Scientist: The target is Ribonuclease P from Mucorineae: MKIPGIATERLSSIFSKQTRLMQSTDAFNVKAIYNETKDLNRVAIITGKKKIGKSAVHRNRADRRIKSALQMVYPNLKMKGYDFLFFSKPPVITIPWITLVDQVKGSMAILEKKAAKRK

The starting design is a minibinder of 77 residues: DELEDLFDELWFVAEHAEDIFDVAKDHQEEIARYFVKIIKRVLSNSGFSDEQKKIANDFRAYLEKKFGKDIVKELAQ

This is the structural model for those sequences.
Amino acid sequence: MKIPGIATERLSSIFSKQTRLMQSTDAFNVKAIYNETKDLNRVAIITGKKKIGKSAVHRNRADRRIKSALQMVYPNLKMKGYDFLFFSKPPVITIPWITLVDQVKGSMAILEKKAAKRK
Amino acid sequence: DELEDLFDELWFVAEHAEDIFDVAKDHQEEIARYFVKIIKRVLSNSGFSDEQKKIANDFRAYLEKKFGKDIVKELAQ
């Protein structure tokens, strides 16, 4: 199952929304924002030059590793209707694959628990 | 709680502001005005510590340097 990206024109609106659904890991920070569809999950991966550096090879690796790890975890995710914003940190490039998958799995589980809390 | 949630948002946006502005280049002032609202909510609430308010003021200084004094003028109160 493939999680769709967030359209660029939509990102500015999403960046201006507060949420309690956030988590930090060594490899990334992530926040989840309930979206207008109330059904479809979408993802954006923000890999900035300041944190990762100017190397496009390194930034592409960071993007691919997070996206691939999320795709591994996604079939078990029960959240619906959320925009997920992942912000890359330098360790995302170098940590073991299994560690990255575990960090994505763990952070999604915490977000899911927080989202299930009503009101 | 609500104070914890607000400070977590301040921390998150302060941590990632440069990357957010790089991605949303055509909307930087709109987003910066949202960040100013977060700063104002922290600075105006006595429930936040001096350390938390220092973080808010440091972010204010960053925004002022990047966008000029007009963007942060409502915080002068």

How does it sit on the target?

Colleague: The structures and effects we discuss come from a structural model, so they are plausible predictions that no measurement has confirmed. The binder's first helix makes most of the contacts. Its Phe12 lies against the target's Met22, Asn29, Val30, Lys31 and Phe87, while its Asp5, Glu9 and Asp19 form salt bridges with the target's Arg20, Lys31 and Lys51, respectively. Binder residues Ile20, Val23, Ala24 and Ile31 gather around target Phe15. From the second helix, Tyr34 and Arg41 hydrogen-bond to target Gln18.

Scientist: What does Y34F do to the binder?

Colleague: Predicted affinity is much lower. Tyr34 rests on target Ser16 and Lys17 and hydrogen-bonds to the backbone of Gln18. Phenylalanine keeps the ring without the hydroxyl, and the candidate has no reliable bound arrangement, which suggests that this bond is an anchor.

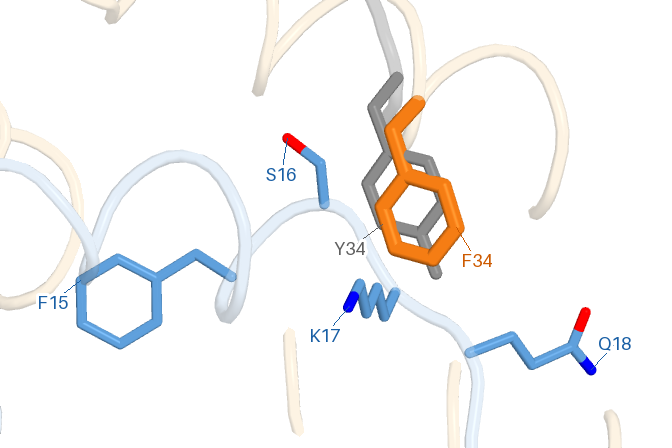
Y34F beside target Phe15, Ser16, Lys17 and Gln18, with the old side chain gray, the new one orange and target residues blue. These views use one predicted model apiece and draw its polar contacts as dashes; the text goes by what most predictions agree on, which may be fewer bonds.

Scientist: And H16N, in the first helix?

Colleague: It is expected to hurt. Like histidine, asparagine hydrogen-bonds to target Asn29 and touches Phe87, and it adds a bond to Lys51. Elsewhere, though, binder Asp5 loses its bridge to target Arg20, and binder Asp8 leaves target Met22.

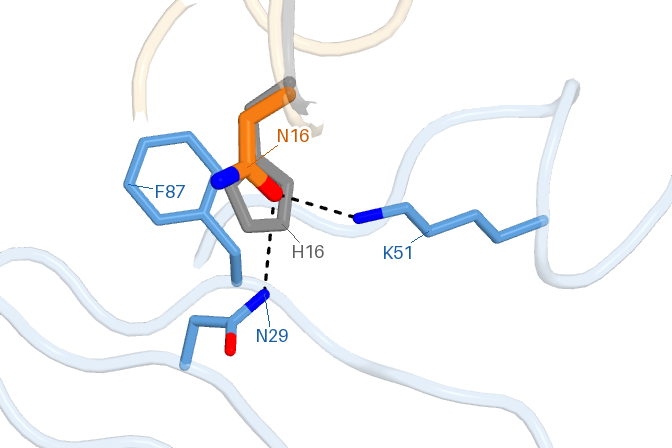
H16N with target Asn29, Lys51 and Phe87.

Scientist: What about D22E?

Colleague: That is a predicted gain. Asp22, in the first helix, has no steady partner, whereas glutamate lies against target Lys49. Its extra methylene probably supplies the reach. Although the binder's Asp5 salt bridge goes, this candidate becomes the parent sequence.

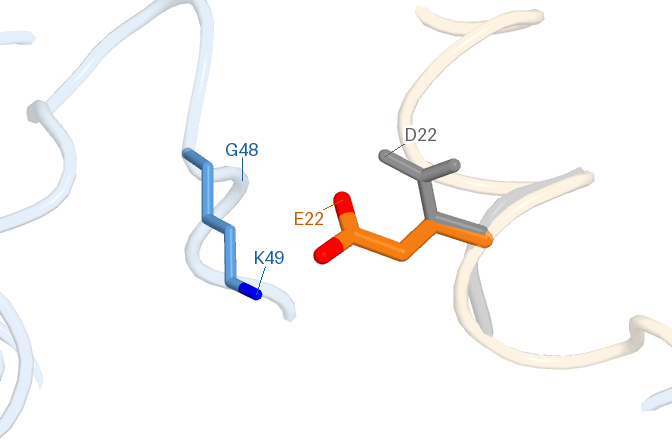
D22E near target Gly48 and Lys49.

Scientist: How does H16N fare with Glu22 in place?

Colleague: It is again predicted to weaken binding. The local contacts change as before, while binder Asp5 regains its bridge and binder Asp19 shifts from target Gly48 to Phe87. The bridge therefore cannot explain both losses. Perhaps histidine's ring fits against target Phe87 better than a small amide does.

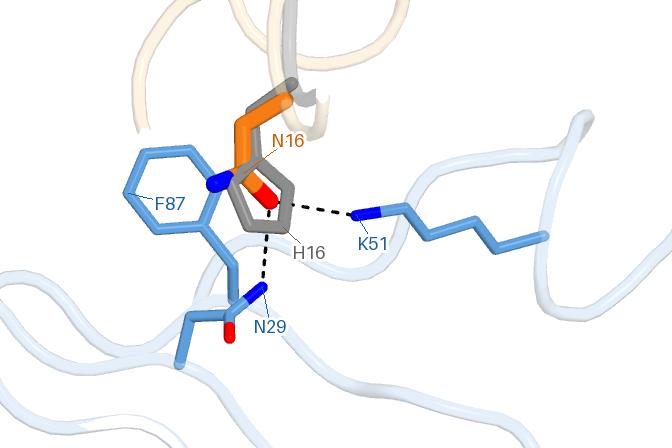
H16N among target Asn29, Lys51 and Phe87.

Scientist: And Y34F on this parent sequence?

Colleague: The predicted loss is large. The ring still touches target Ser16, but the bond to the Gln18 backbone is gone, pointing again to the hydroxyl.

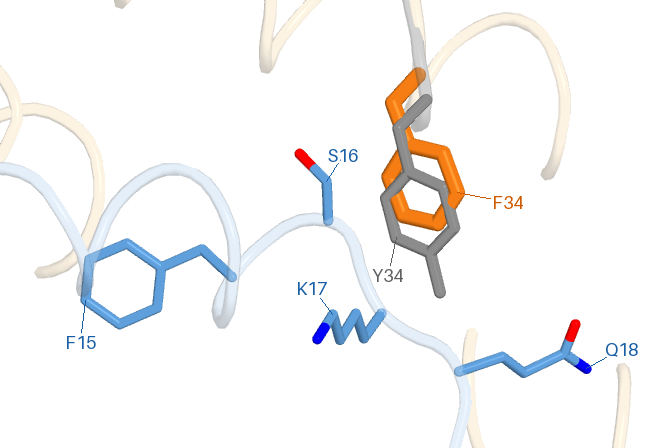
Y34F alongside target residues Phe15 through Gln18.

Scientist: What happens with E15P?

Colleague: It is expected to hurt badly. Binder Glu15 contacts target Lys51 and hydrogen-bonds to it through its own backbone. With proline, no convincing complex emerges. Proline lacks the amide hydrogen that a helix uses, so it may distort this part of the first helix.

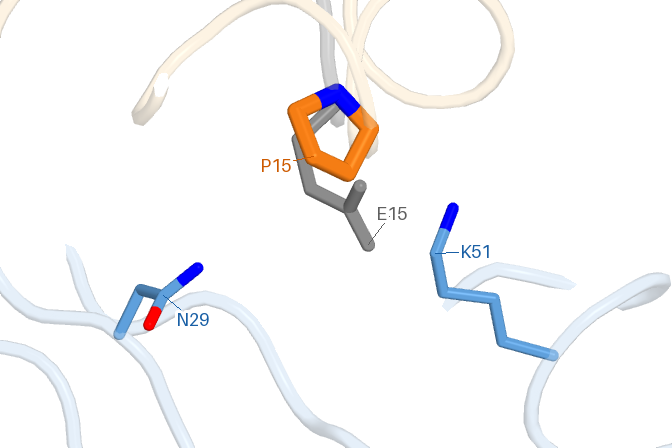
E15P with target Asn29 and Lys51.

Scientist: What does D8N do?

Colleague: Predicted affinity is higher, and the mutation joins D22E in the parent sequence. Both side chains only graze target Met22 from the first helix, so the contacts don't explain why the neutral amide is preferred.

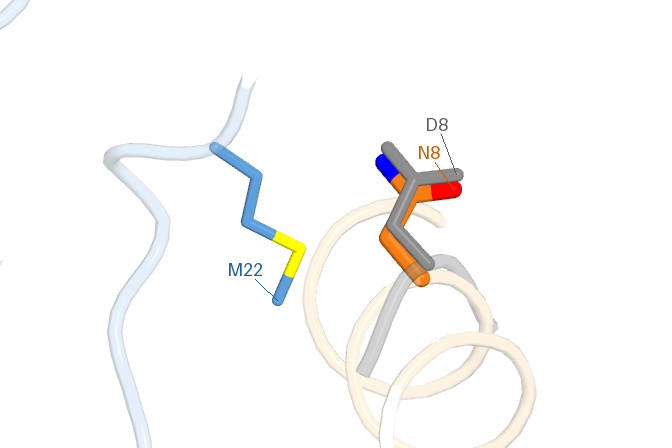
D8N next to target Met22.

Scientist: Suppose Y34F is added to those two mutations.

Colleague: It is predicted to weaken binding sharply. Phenylalanine touches target Ser16, Lys17 and Gln18 but cannot make the backbone hydrogen bond. Binder Glu22 also leaves target Lys49, and binder Asp19 leaves target Gly48. New contacts from binder Trp11 and Ala24 apparently don't compensate. The missing hydroxyl is common to all three backgrounds.

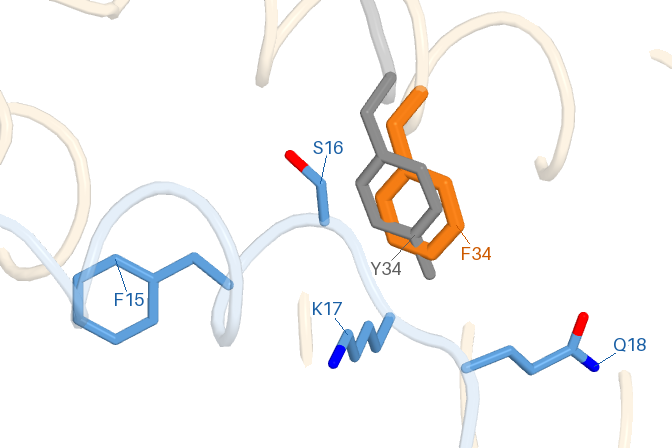
Y34F with target Phe15, Ser16, Lys17 and Gln18.

Scientist: How about E18D?

Colleague: Predicted affinity is essentially unchanged. Either acid sits against target Lys50 from the first helix, and aspartate adds a salt bridge to it. Such a pair may gain little over contact with water. The parent sequence keeps Glu18.

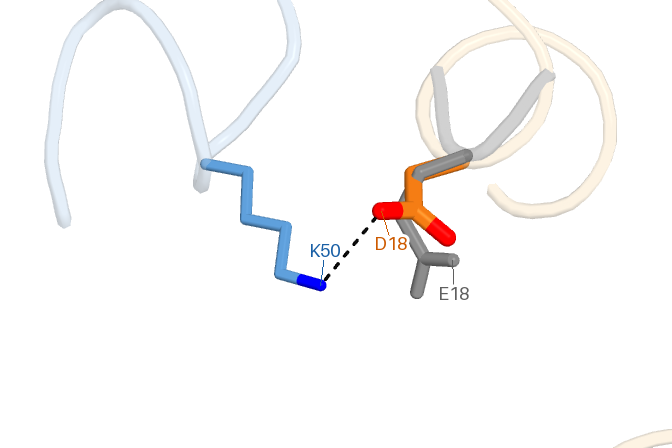
E18D beside target Lys50.

Scientist: And I38M, in the second helix?

Colleague: That brings a large predicted loss. Ile38 only brushes target Gln18, yet with methionine the binder cannot be placed reliably. So slight a contact explains little; the branched isoleucine may instead support packing between the binder's helices.

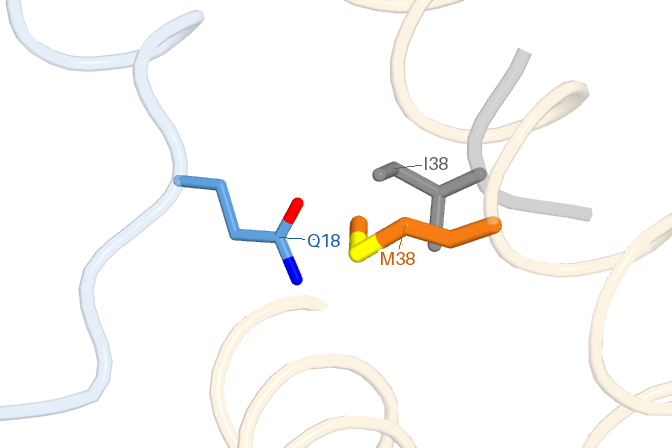
I38M near target Gln18.

Scientist: What comes of L6T?

Colleague: Predicted affinity is far lower. Leucine and threonine alike scarcely reach target Gln18 from the first helix, so the interface offers no explanation. Threonine is smaller, more polar and less suited to helices, which could unsettle the binder's fold.

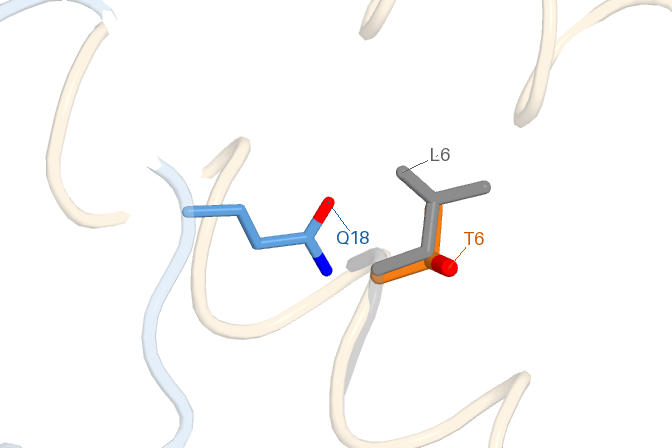
L6T with target Gln18.

Scientist: What about E9Q?

Colleague: It is expected to hurt severely. Binder Glu9 leans on target Gln18 and forms a salt bridge with Lys31. Glutamine has nearly the same shape but no charge, and the binding geometry becomes uncertain, so the charge pair seems to matter.

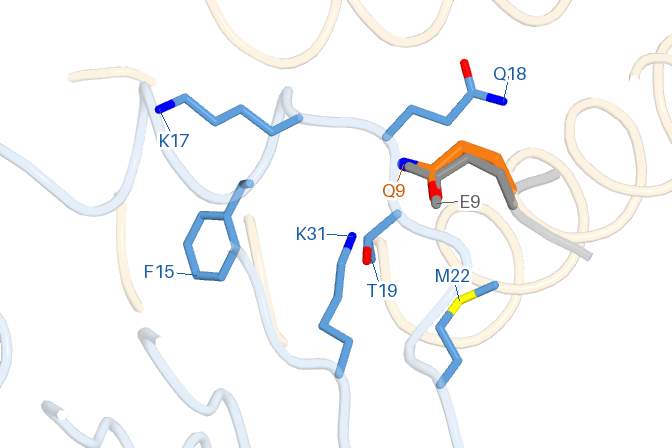
E9Q among target residues including Gln18, Met22 and Lys31.

Scientist: How does L6F compare with the parent sequence?

Colleague: Binding is predicted to weaken greatly. The ring skims target Gln18, as leucine does, and also Arg20. Binder Trp11 gains contact with target Asn29, and binder Ala24 and His27 add interactions with target Ser12, but binder Glu22 loses target Lys49. Since both smaller and larger replacements fare poorly, leucine may fit the binder's own packing particularly well.

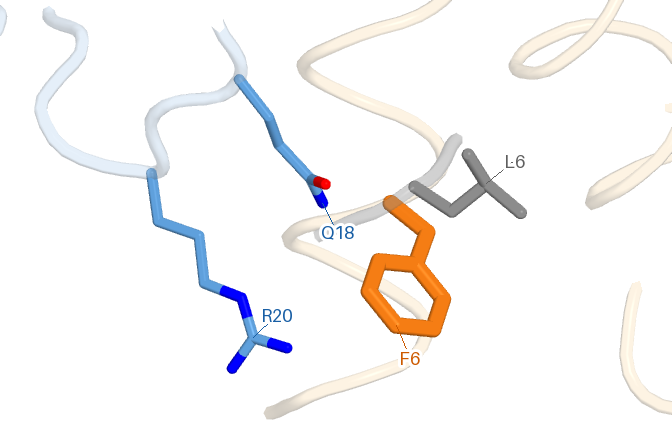
L6F near target Gln18 and Arg20.

Scientist: And F12E?

Colleague: The predicted loss is steep. Binder Phe12 covers the target's strand surface at Met22, Asn29, Val30, Lys31 and Phe87, and glutamate leaves no credible docked structure. It likely sacrifices broad nonpolar contact while putting a charge where shedding water is costly.

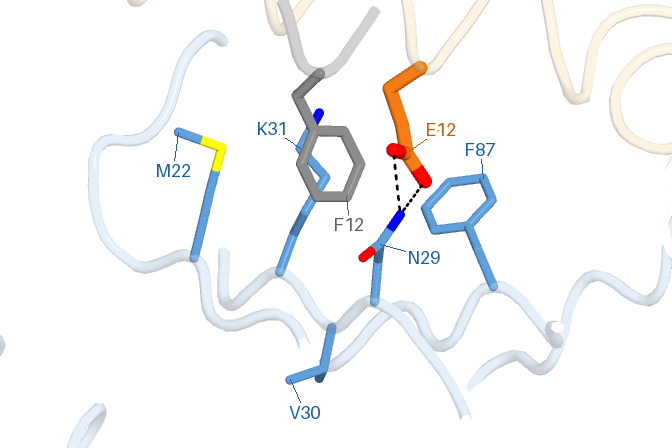
F12E with target Met22, Asn29, Val30, Lys31 and Phe87.

Scientist: What does D19L do?

Colleague: Predicted affinity is much lower. Binder Asp19 nestles against target Gly48 and pairs with Lys51. With leucine, the binder's position is unresolved. Losing the salt bridge and adding nonpolar bulk beside a lysine-rich stretch could both contribute.

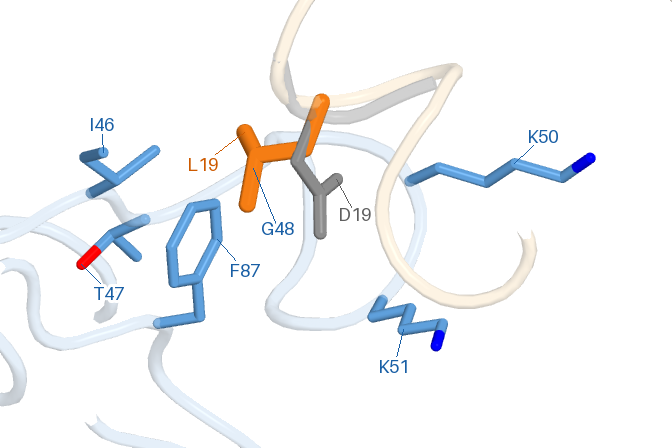
D19L among target residues including Gly48, Lys51 and Phe87.

Scientist: And N8Y?

Colleague: It is expected to hurt a great deal. Where binder Asn8 hardly meets target Met22, tyrosine presses against it and hydrogen-bonds to Ser24, including its backbone. Binder Trp11 also reaches target Asn29, but binder Glu22 loses its packing and hydrogen bond with target Lys49. The bulky ring may shift the helix, trading contacts at one end for those at the other.

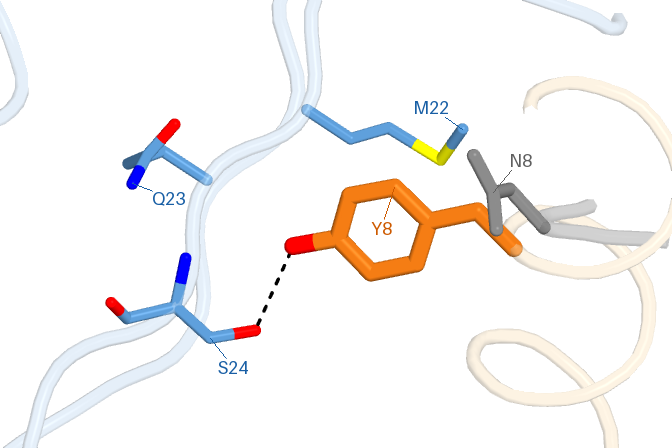
N8Y beside target Met22, Gln23 and Ser24.

Scientist: Which design comes out best overall?

Colleague: The one carrying D8N/D22E, which has higher predicted affinity than the start and a confidently modelled interface: DELEDLFNELWFVAEHAEDIFEVAKDHQEEIARYFVKIIKRVLSNSGFSDEQKKIANDFRAYLEKKFGKDIVKELAQ

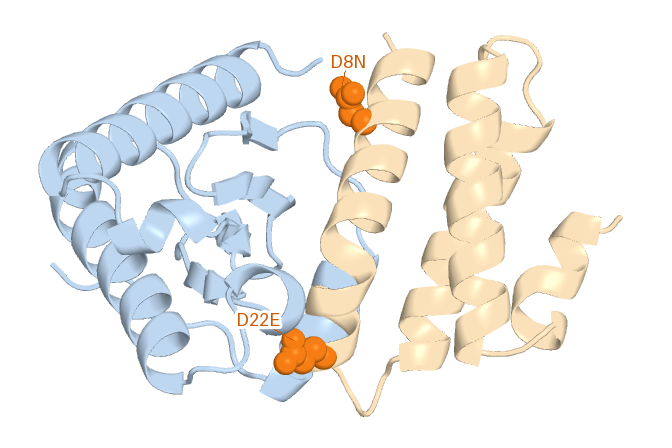
The final complex, with the target pale blue, the binder pale orange and the D8N/D22E side chains as orange spheres.

Scientist: So what does this target want from a binder?

Colleague: The predictions favor a nonpolar center with acids placed to meet the target's lysines. On the binder, that means aromatic Phe12 on the strands, Glu9 pairing with target Lys31, Asp19 with target Lys51, and the longer Glu22 reaching target Lys49 and its backbone. They also favor Tyr34, with its hydroxyl on the target's Gln18 backbone, His16 against target Asn29 and Phe87, and a small, neutral Asn8. Binder Ile20, Val23, Ala24 and Ile31 cover target Phe15, though no candidate tests them.

They disfavor removing the charge at binder position 9 or 19, an acid at 12, proline at 15, tyrosine at 8, and the replacements tried at Leu6 and Ile38, despite how little those two touch the target. An added hydrogen bond or salt bridge does not by itself bring a predicted gain, so each mutation has to be judged across the whole interface.